Designing a minibinder against a SnoaL-like protein

The target is a SnoaL-like protein from Pseudomonadota.

Target sequence: MTATIQELWTIYADAWRDVSPEERQRLLDACLVDDVTFTSPDNNDQGIANFIPVLEKFQKTFPGAYFETTDLIVQNNQSLATWAMTDRAGTVLLNGHSYARYGEQGRIVHLAGFWQV

Starting binder: MDPAEILERLAREGIEEALAFFERDGERNERELRALGYSPWQVENLRRYLRSIREALAEGDAESRRRVRNILLMIKWQFDIDDEEVDRLLERFA

The predicted pose of the binder on its target:
Amino acid sequence: MTATIQELWTIYADAWRDVSPEERQRLLDACLVDDVTFTSPDNNDQGIANFIPVLEKFQKTFPGAYFETTDLIVQNNQSLATWAMTDRAGTVLLNGHSYARYGEQGRIVHLAGFWQV
Amino acid sequence: MDPAEILERLAREGIEEALAFFERDGERNERELRALGYSPWQVENLRRYLRSIREALAEGDAESRRRVRNILLMIKWQFDIDDEEVDRLLERFA
């Protein structure tokens, strides 16, 4: 079974949730290449190992929060997501967008996040 | 300087003084933040976050106060701040 871009994006969004370190690693390995590049207003780095602390700090700051995908446009080997950063109580804290590029074996090779507060 | 000092200034003296403290010697402040490992982009985003707090405080309604809390949490997250005075500041917008 080959995961679709929609399925890979869902796995990626789930990796931001309050999950165990083991589950987070499993989710990230399933949707990202090991040397994934990621950039945002606050980050510009490479590698799943460097990305994990970003996700851990998110949960430390916003316990139980998550990113709800409210729209996903898929085009060739790319996607553009619209998302709502949502707290445990269901309140939307921030809306933003994320670009992803998918490699030949399906997994995400580059992520770019866009948001303003 | 570090980002916690800016938020401590906000807690003690208000948003205008925090912005003035941050912007008074922008080149030096950028150098010091860069020395701590923050990119030029992160320094600019800190400025934008502080200005967004000022805008939300000027609006003054309940929704705008929740927005202030959310922006403070974003700064805390992005700059890895663990500071008791900042935590007390957040409680003021709970």

All structures and binding outcomes here are computer predictions, not measurements.

1. Q: The binder's Gln78 rests against the target's Asp42 and hydrogen-bonds to it. What does Q78E do? A: Predicted affinity decreases, and the starting design remains the reference. The model cannot place this variant reliably. Putting a negative charge beside an aspartate may be the cause.

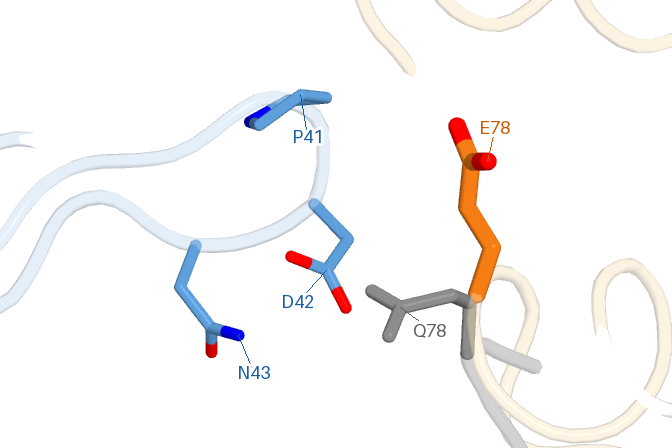
Q78E near target Pro41, Asp42 and Asn43, with the old side chain gray, the new one orange and target residues blue. Each close-up shows one of several predicted models, with close polar atoms joined by dashes; the text counts only contacts that most of the models share.

2. Q: Binder Trp77 touches target Trp16, Lys57, Phe58, Thr61 and Phe62 and hydrogen-bonds to the Val54 backbone. Gln78 meets Asp42, while Phe22 and Leu33 make no lasting contact. How does F22M/L33M/W77F/Q78E fare? A: It is predicted to stabilize the complex and becomes the reference. Phe77 keeps the Lys57, Phe58, Thr61 and Phe62 contacts and forms a backbone hydrogen bond with Lys57. Glu78 lies against Asp42 and hydrogen-bonds to target Trp115. Neither methionine engages the target, binder Asn45 largely lets go of Pro41, and binder Tyr49 loses its hydrogen bond to Asp42. Since Q78E was unfavorable alone, its effect seems to depend on the accompanying substitutions.

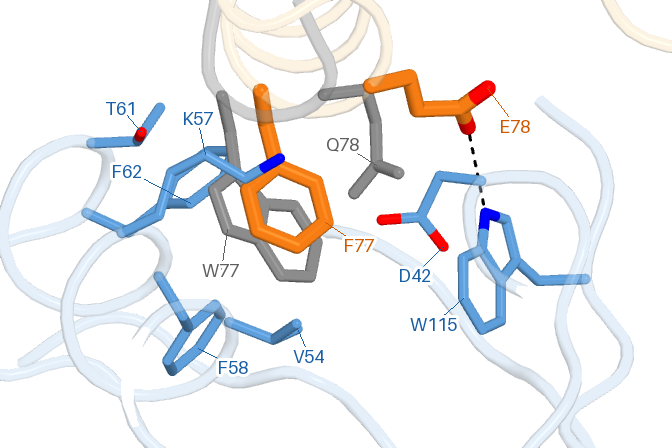
W77F/Q78E with target Asp42, Lys57, Phe58, Thr61, Phe62 and Trp115.

3. Q: Arg92, in the binder's last helix, has no consistent contact with the target. Does R92Q matter? A: Predicted affinity is essentially unchanged, so the reference stays. Gln92 makes no lasting contact either, which probably explains the result. Elsewhere, binder Ile71 picks up a contact with target Val117.

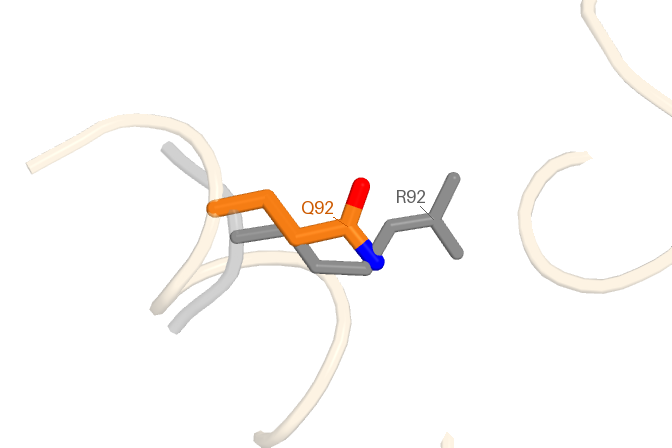
R92Q, with no target residue near enough to be drawn.

4. Q: Binder Glu78 touches target Asp42 and Trp115, loop residue Asp80 lies against target Lys57, and Pro3 and Glu27 are outside the interface. What follows from P3A/E27A/E78Q/D80G? A: Predicted affinity decreases sharply, and the reference is kept. No dependable binding geometry emerges. Removing the acid beside Lys57 could contribute, but the four effects cannot be separated.

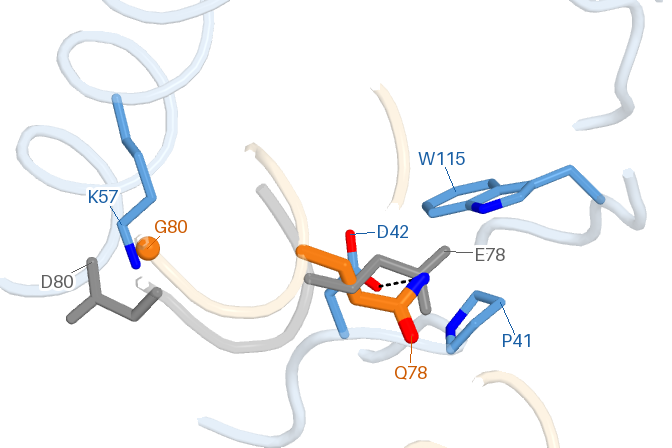
E78Q/D80G near target Asp42, Lys57 and Trp115.

5. Q: Binder Arg48 hydrogen-bonds to target Gln116, Leu73 covers Thr61 and Phe62, Phe77 sits among Lys57, Phe58, Thr61 and Phe62, and Asp82 grazes Lys60. What about R48V/L73F/F77H/D82L? A: The set is predicted to destabilize the complex greatly and is dropped. Its placement is uncertain. Polar histidine may suit the largely nonpolar patch poorly, and valine cannot reproduce arginine's hydrogen bond, though neither is tested alone.

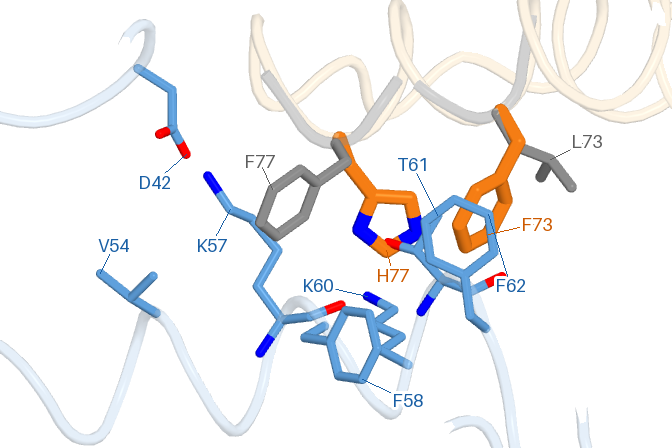
L73F/F77H, laid onto the reference pose, near target Lys57, Phe58, Thr61 and Phe62.

6. Q: On the binder, Tyr49 leans on target Val117, Leu73 on Thr61 and Phe62, Glu78 on Asp42 and Trp115, and Asp80 on Lys57. What is the effect of Y49M/L73F/E78F/D80H? A: A large decrease in predicted affinity leaves the reference in place. The model finds no convincing arrangement. Two acids disappear and two bulky rings enter one helix, so lost polar interactions and crowding are both plausible.

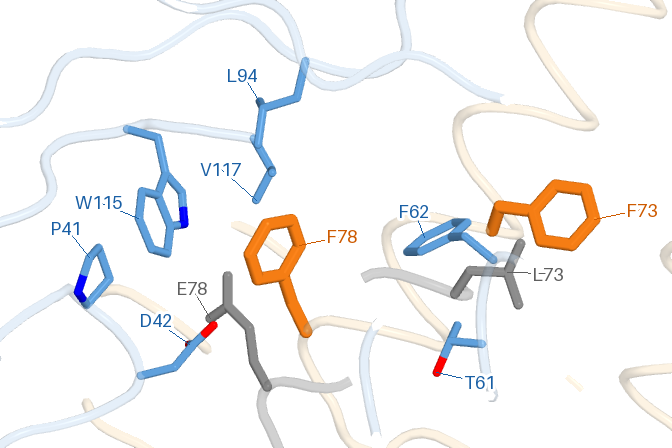
L73F/E78F near target Asp42, Thr61, Phe62 and Trp115.

7. Q: Binder Asn45 only brushes target Pro41, while Tyr49 meets Val117, Leu73 meets Thr61 and Phe62, and Glu78 bonds to Trp115. How does N45S/Y49Q/L73A/E78I compare? A: The complex is predicted to be much less stable, and nothing is carried forward. The new contacts cannot be read reliably. Glutamine and alanine offer less nonpolar surface, and isoleucine cannot make the Trp115 hydrogen bond, so several losses may add up.

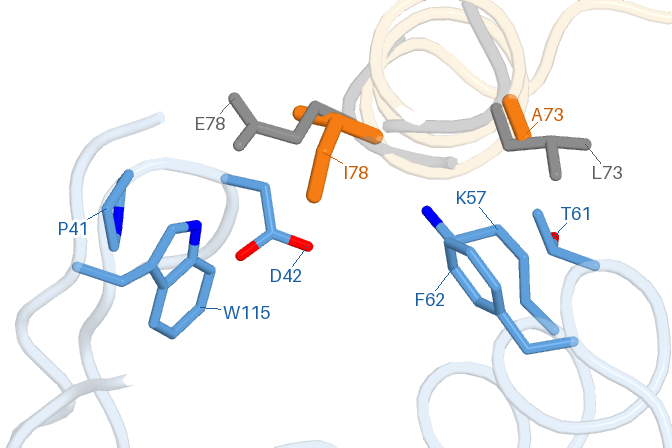
L73A/E78I, laid onto the reference pose, near target Asp42, Thr61, Phe62 and Trp115.

8. Q: Binder Phe77 nestles against target Lys57, Phe58, Thr61 and Phe62. What happens when F77W restores the original residue? A: Predicted affinity decreases, so Phe77 stays. Tryptophan keeps those contacts and the backbone hydrogen bond with Lys57, and also reaches target Trp16. The contacts therefore do not explain the loss; the smaller ring may simply fit better. This single substitution suggests that W77F contributed to the gain in trial 2.

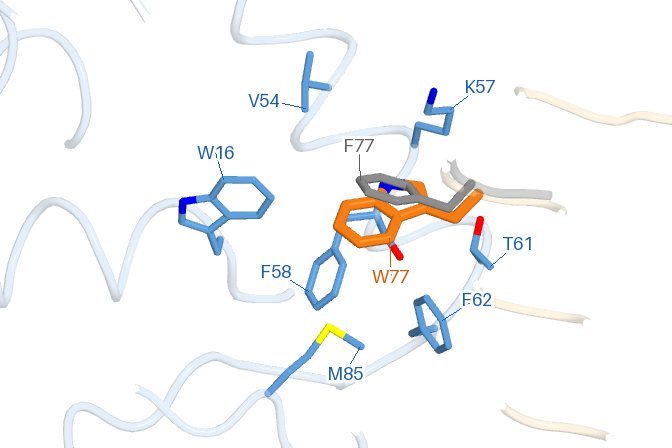
F77W among target Trp16, Lys57, Phe58, Thr61 and Phe62.

9. Q: Binder Gln42 skims target Pro41 and Asp42, and Asn45 skims Pro41. Arg48 and Glu78 hydrogen-bond to target Gln116 and Trp115, respectively. What does Q42R/N45F/R48L/E78R bring? A: Predicted affinity decreases steeply, and the reference holds. No trustworthy pose is found. Arginines near the acidic Asp42 might seem attractive, but any benefit may be outweighed by added bulk and the replacement of two hydrogen-bonding residues.

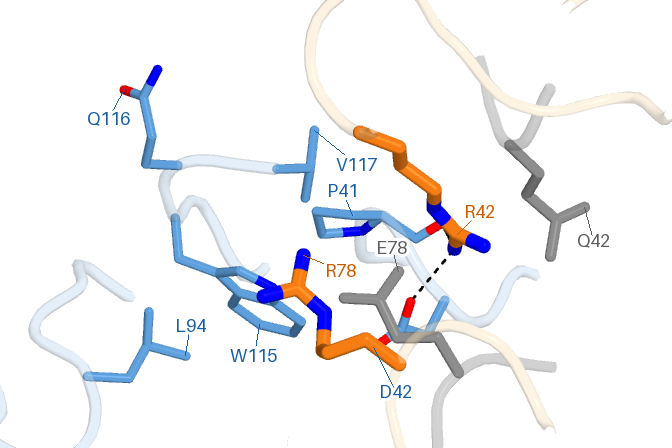
Q42R/E78R near target Pro41, Asp42, Trp115 and Gln116.

10. Q: Asp80, in a binder loop, rests against target Lys57. What comes of D80E, which keeps the charge and adds one carbon? A: It is predicted to destabilize the complex and is set aside. The binder's position becomes uncertain. Charge alone seems insufficient here, and the shorter aspartate may better suit the loop's shape or the distance to Lys57.

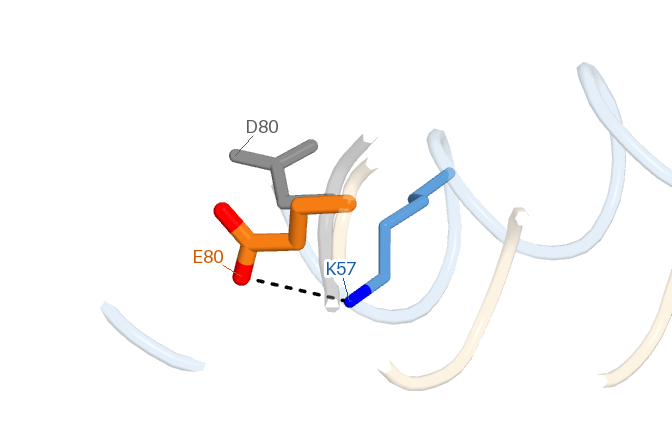
D80E beside target Lys57.

11. Q: The ring of binder Phe77 contacts target Lys57, Phe58, Thr61 and Phe62. How does F77Y, which adds a hydroxyl, perform? A: Predicted affinity decreases, and the reference keeps phenylalanine. Tyr77 retains the backbone hydrogen bond and the other contacts but loses Phe62. The hydroxyl may shift the ring, consistent with a site that prefers a compact, nonpolar aromatic.

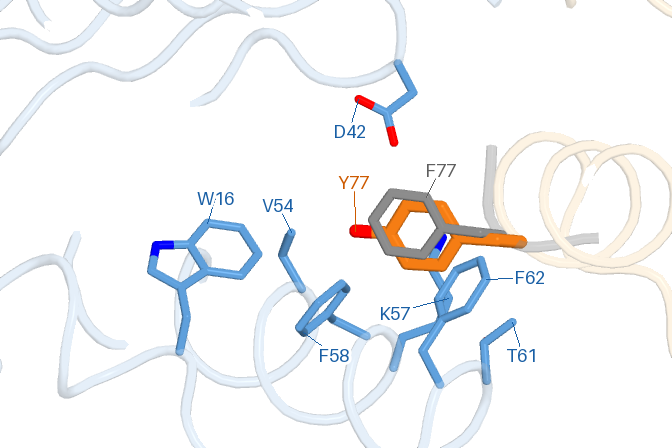
F77Y with target Lys57, Phe58, Thr61 and Phe62.

12. Q: Binder Ser52 makes only glancing contact with target Val117, and Arg67 has no stable partner on the target. What does S52R/R67A do? A: Predicted affinity increases, and this variant becomes the reference. Arg52 lies against Val117 and hydrogen-bonds to its backbone, while Ala67 makes no lasting contact. Arginine's reach and positive charge plausibly suit this final residue of the target chain, although neither substitution is tested separately.

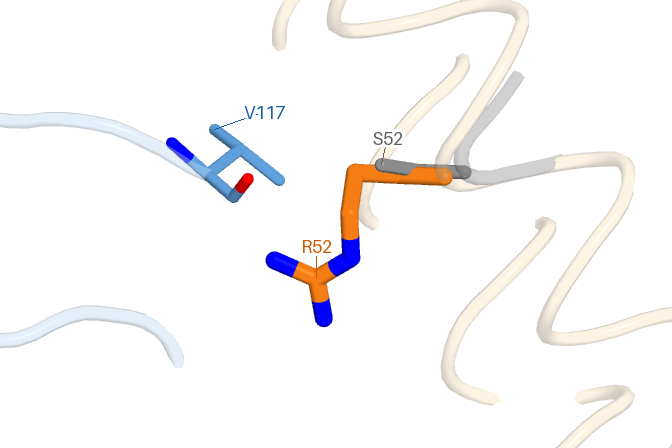
S52R beside target Val117.

13. Q: Binder Arg52 now bonds to target Val117, Asn70 grazes Leu93, Leu73 covers Thr61 and Phe62, and Glu78 meets Asp42 and Trp115. How does R52E/N70W/L73F/E78R turn out? A: It is predicted to destabilize the complex severely, so the reference is unchanged. The model settles on no clear pose. Two charge reversals may disrupt the hydrogen bonds while two larger rings crowd the interface, and no one substitution can be blamed.

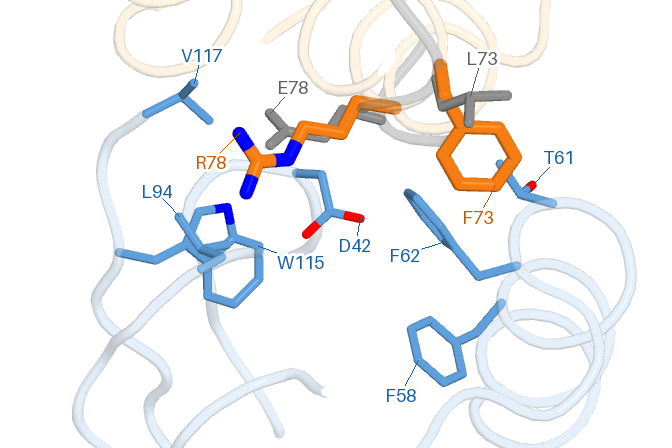
L73F/E78R, laid onto the reference pose, near target Asp42, Thr61, Phe62 and Trp115.

14. Q: Binder Tyr49 presses on target Val117, and Phe77 on Lys57, Phe58, Thr61 and Phe62. What is the result of Y49V/F77E? A: Predicted affinity decreases greatly, and the pair is discarded. No reliable contacts can be assigned. Even with Lys57 nearby, burying a charge against two phenylalanines is probably costly, and the short valine may not reach Val117.

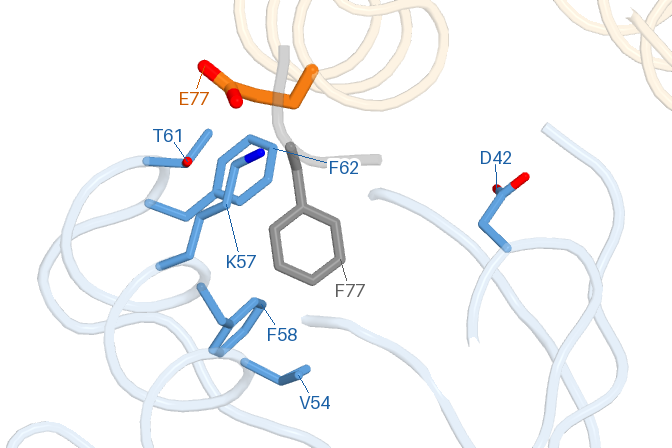
F77E near target Lys57, Phe58, Thr61 and Phe62.

15. Q: Binder Leu73 spans target Thr61 and Phe62. What does L73A do by itself? A: The complex is predicted to be less stable, so Leu73 remains. Alanine still touches Phe62 but no longer reaches Thr61, suggesting that leucine's length provides useful nonpolar contact.

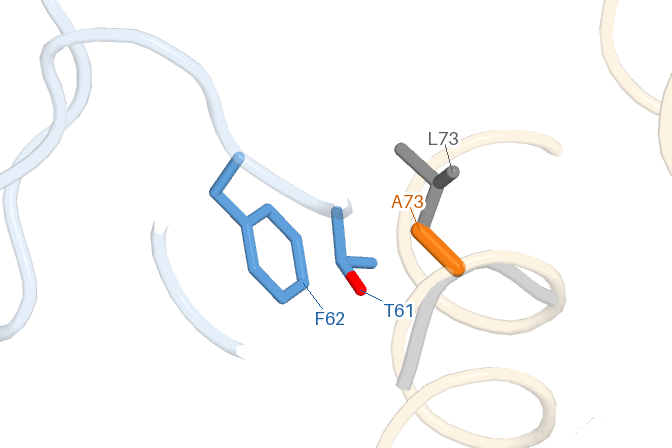
L73A beside target Thr61 and Phe62.

16. Q: Binder Asn70 makes only faint contact with target Leu93. What does N70F change? A: Predicted affinity increases substantially, giving a new reference. Phe70 settles against target Phe62, Leu93 and Val117, although binder Met74 loses its contact with Leu94. The ring probably fills a hydrophobic space that the small, polar asparagine left open. Tryptophan here was tried only in the mixed set of trial 13, so its own effect is unknown.

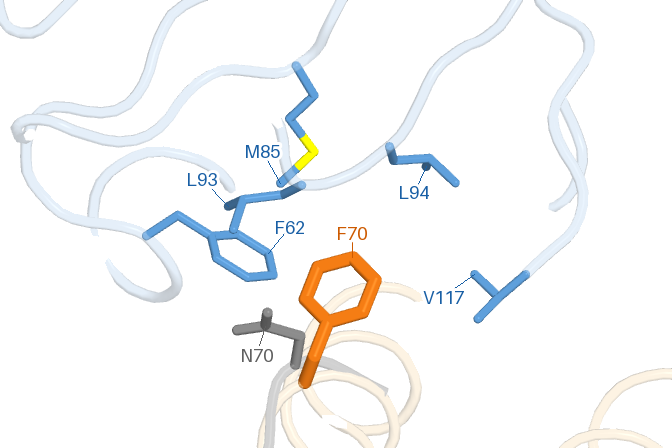
N70F among target Phe62, Met85, Leu93, Leu94 and Val117.

The best design overall carries F22M/L33M/S52R/R67A/N70F/W77F/Q78E. Its predicted affinity is far higher than that of the starting binder, and its interface is modelled with confidence.

Final binder: MDPAEILERLAREGIEEALAFMERDGERNEREMRALGYSPWQVENLRRYLRRIREALAEGDAESRRAVRFILLMIKFEFDIDDEEVDRLLERFA

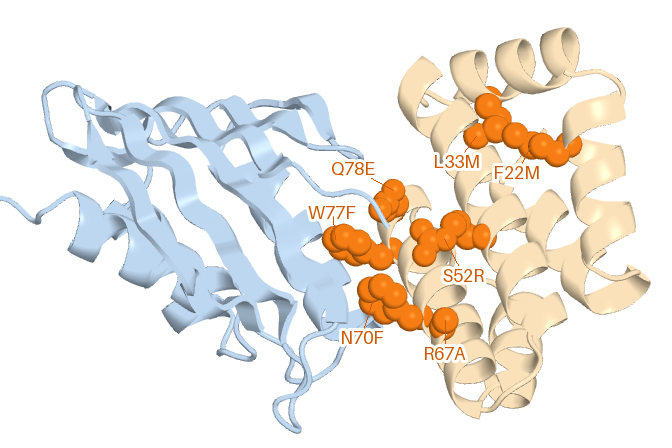
The final complex, with the target pale blue, the binder pale orange and side chains that differ from the start as orange spheres.

The predictions favor a hydrophobic helix face built around the target's Phe62. Binder Phe70 links it to Leu93 and Val117, Leu73 to Thr61, Met74 to Trp115 and Val117, and Phe77 to Lys57, Phe58 and Thr61. Single substitutions support phenylalanine over asparagine at 70, leucine over alanine at 73, and phenylalanine over tryptophan or tyrosine at 77.

Around this core, the favored design uses long polar side chains for hydrogen bonds: Arg52 to the target's Val117 backbone and Glu78 to Trp115. Both arrived with other substitutions, and Glu78 was unfavorable alone. Acidic loop residues face the target's lysines, with Asp80 against Lys57 and Asp82 forming a salt bridge with Lys60. Binder Trp41, Arg48 and Tyr49 complete the interface against Pro41, Gln116 and Val117, respectively.

The predictions argue against shrinking Leu73, enlarging Phe77 or lengthening Asp80. Histidine or glutamate at 77, phenylalanine at 73 and replacements of Tyr49 or Glu78 also look risky, although that evidence comes only from combined substitutions.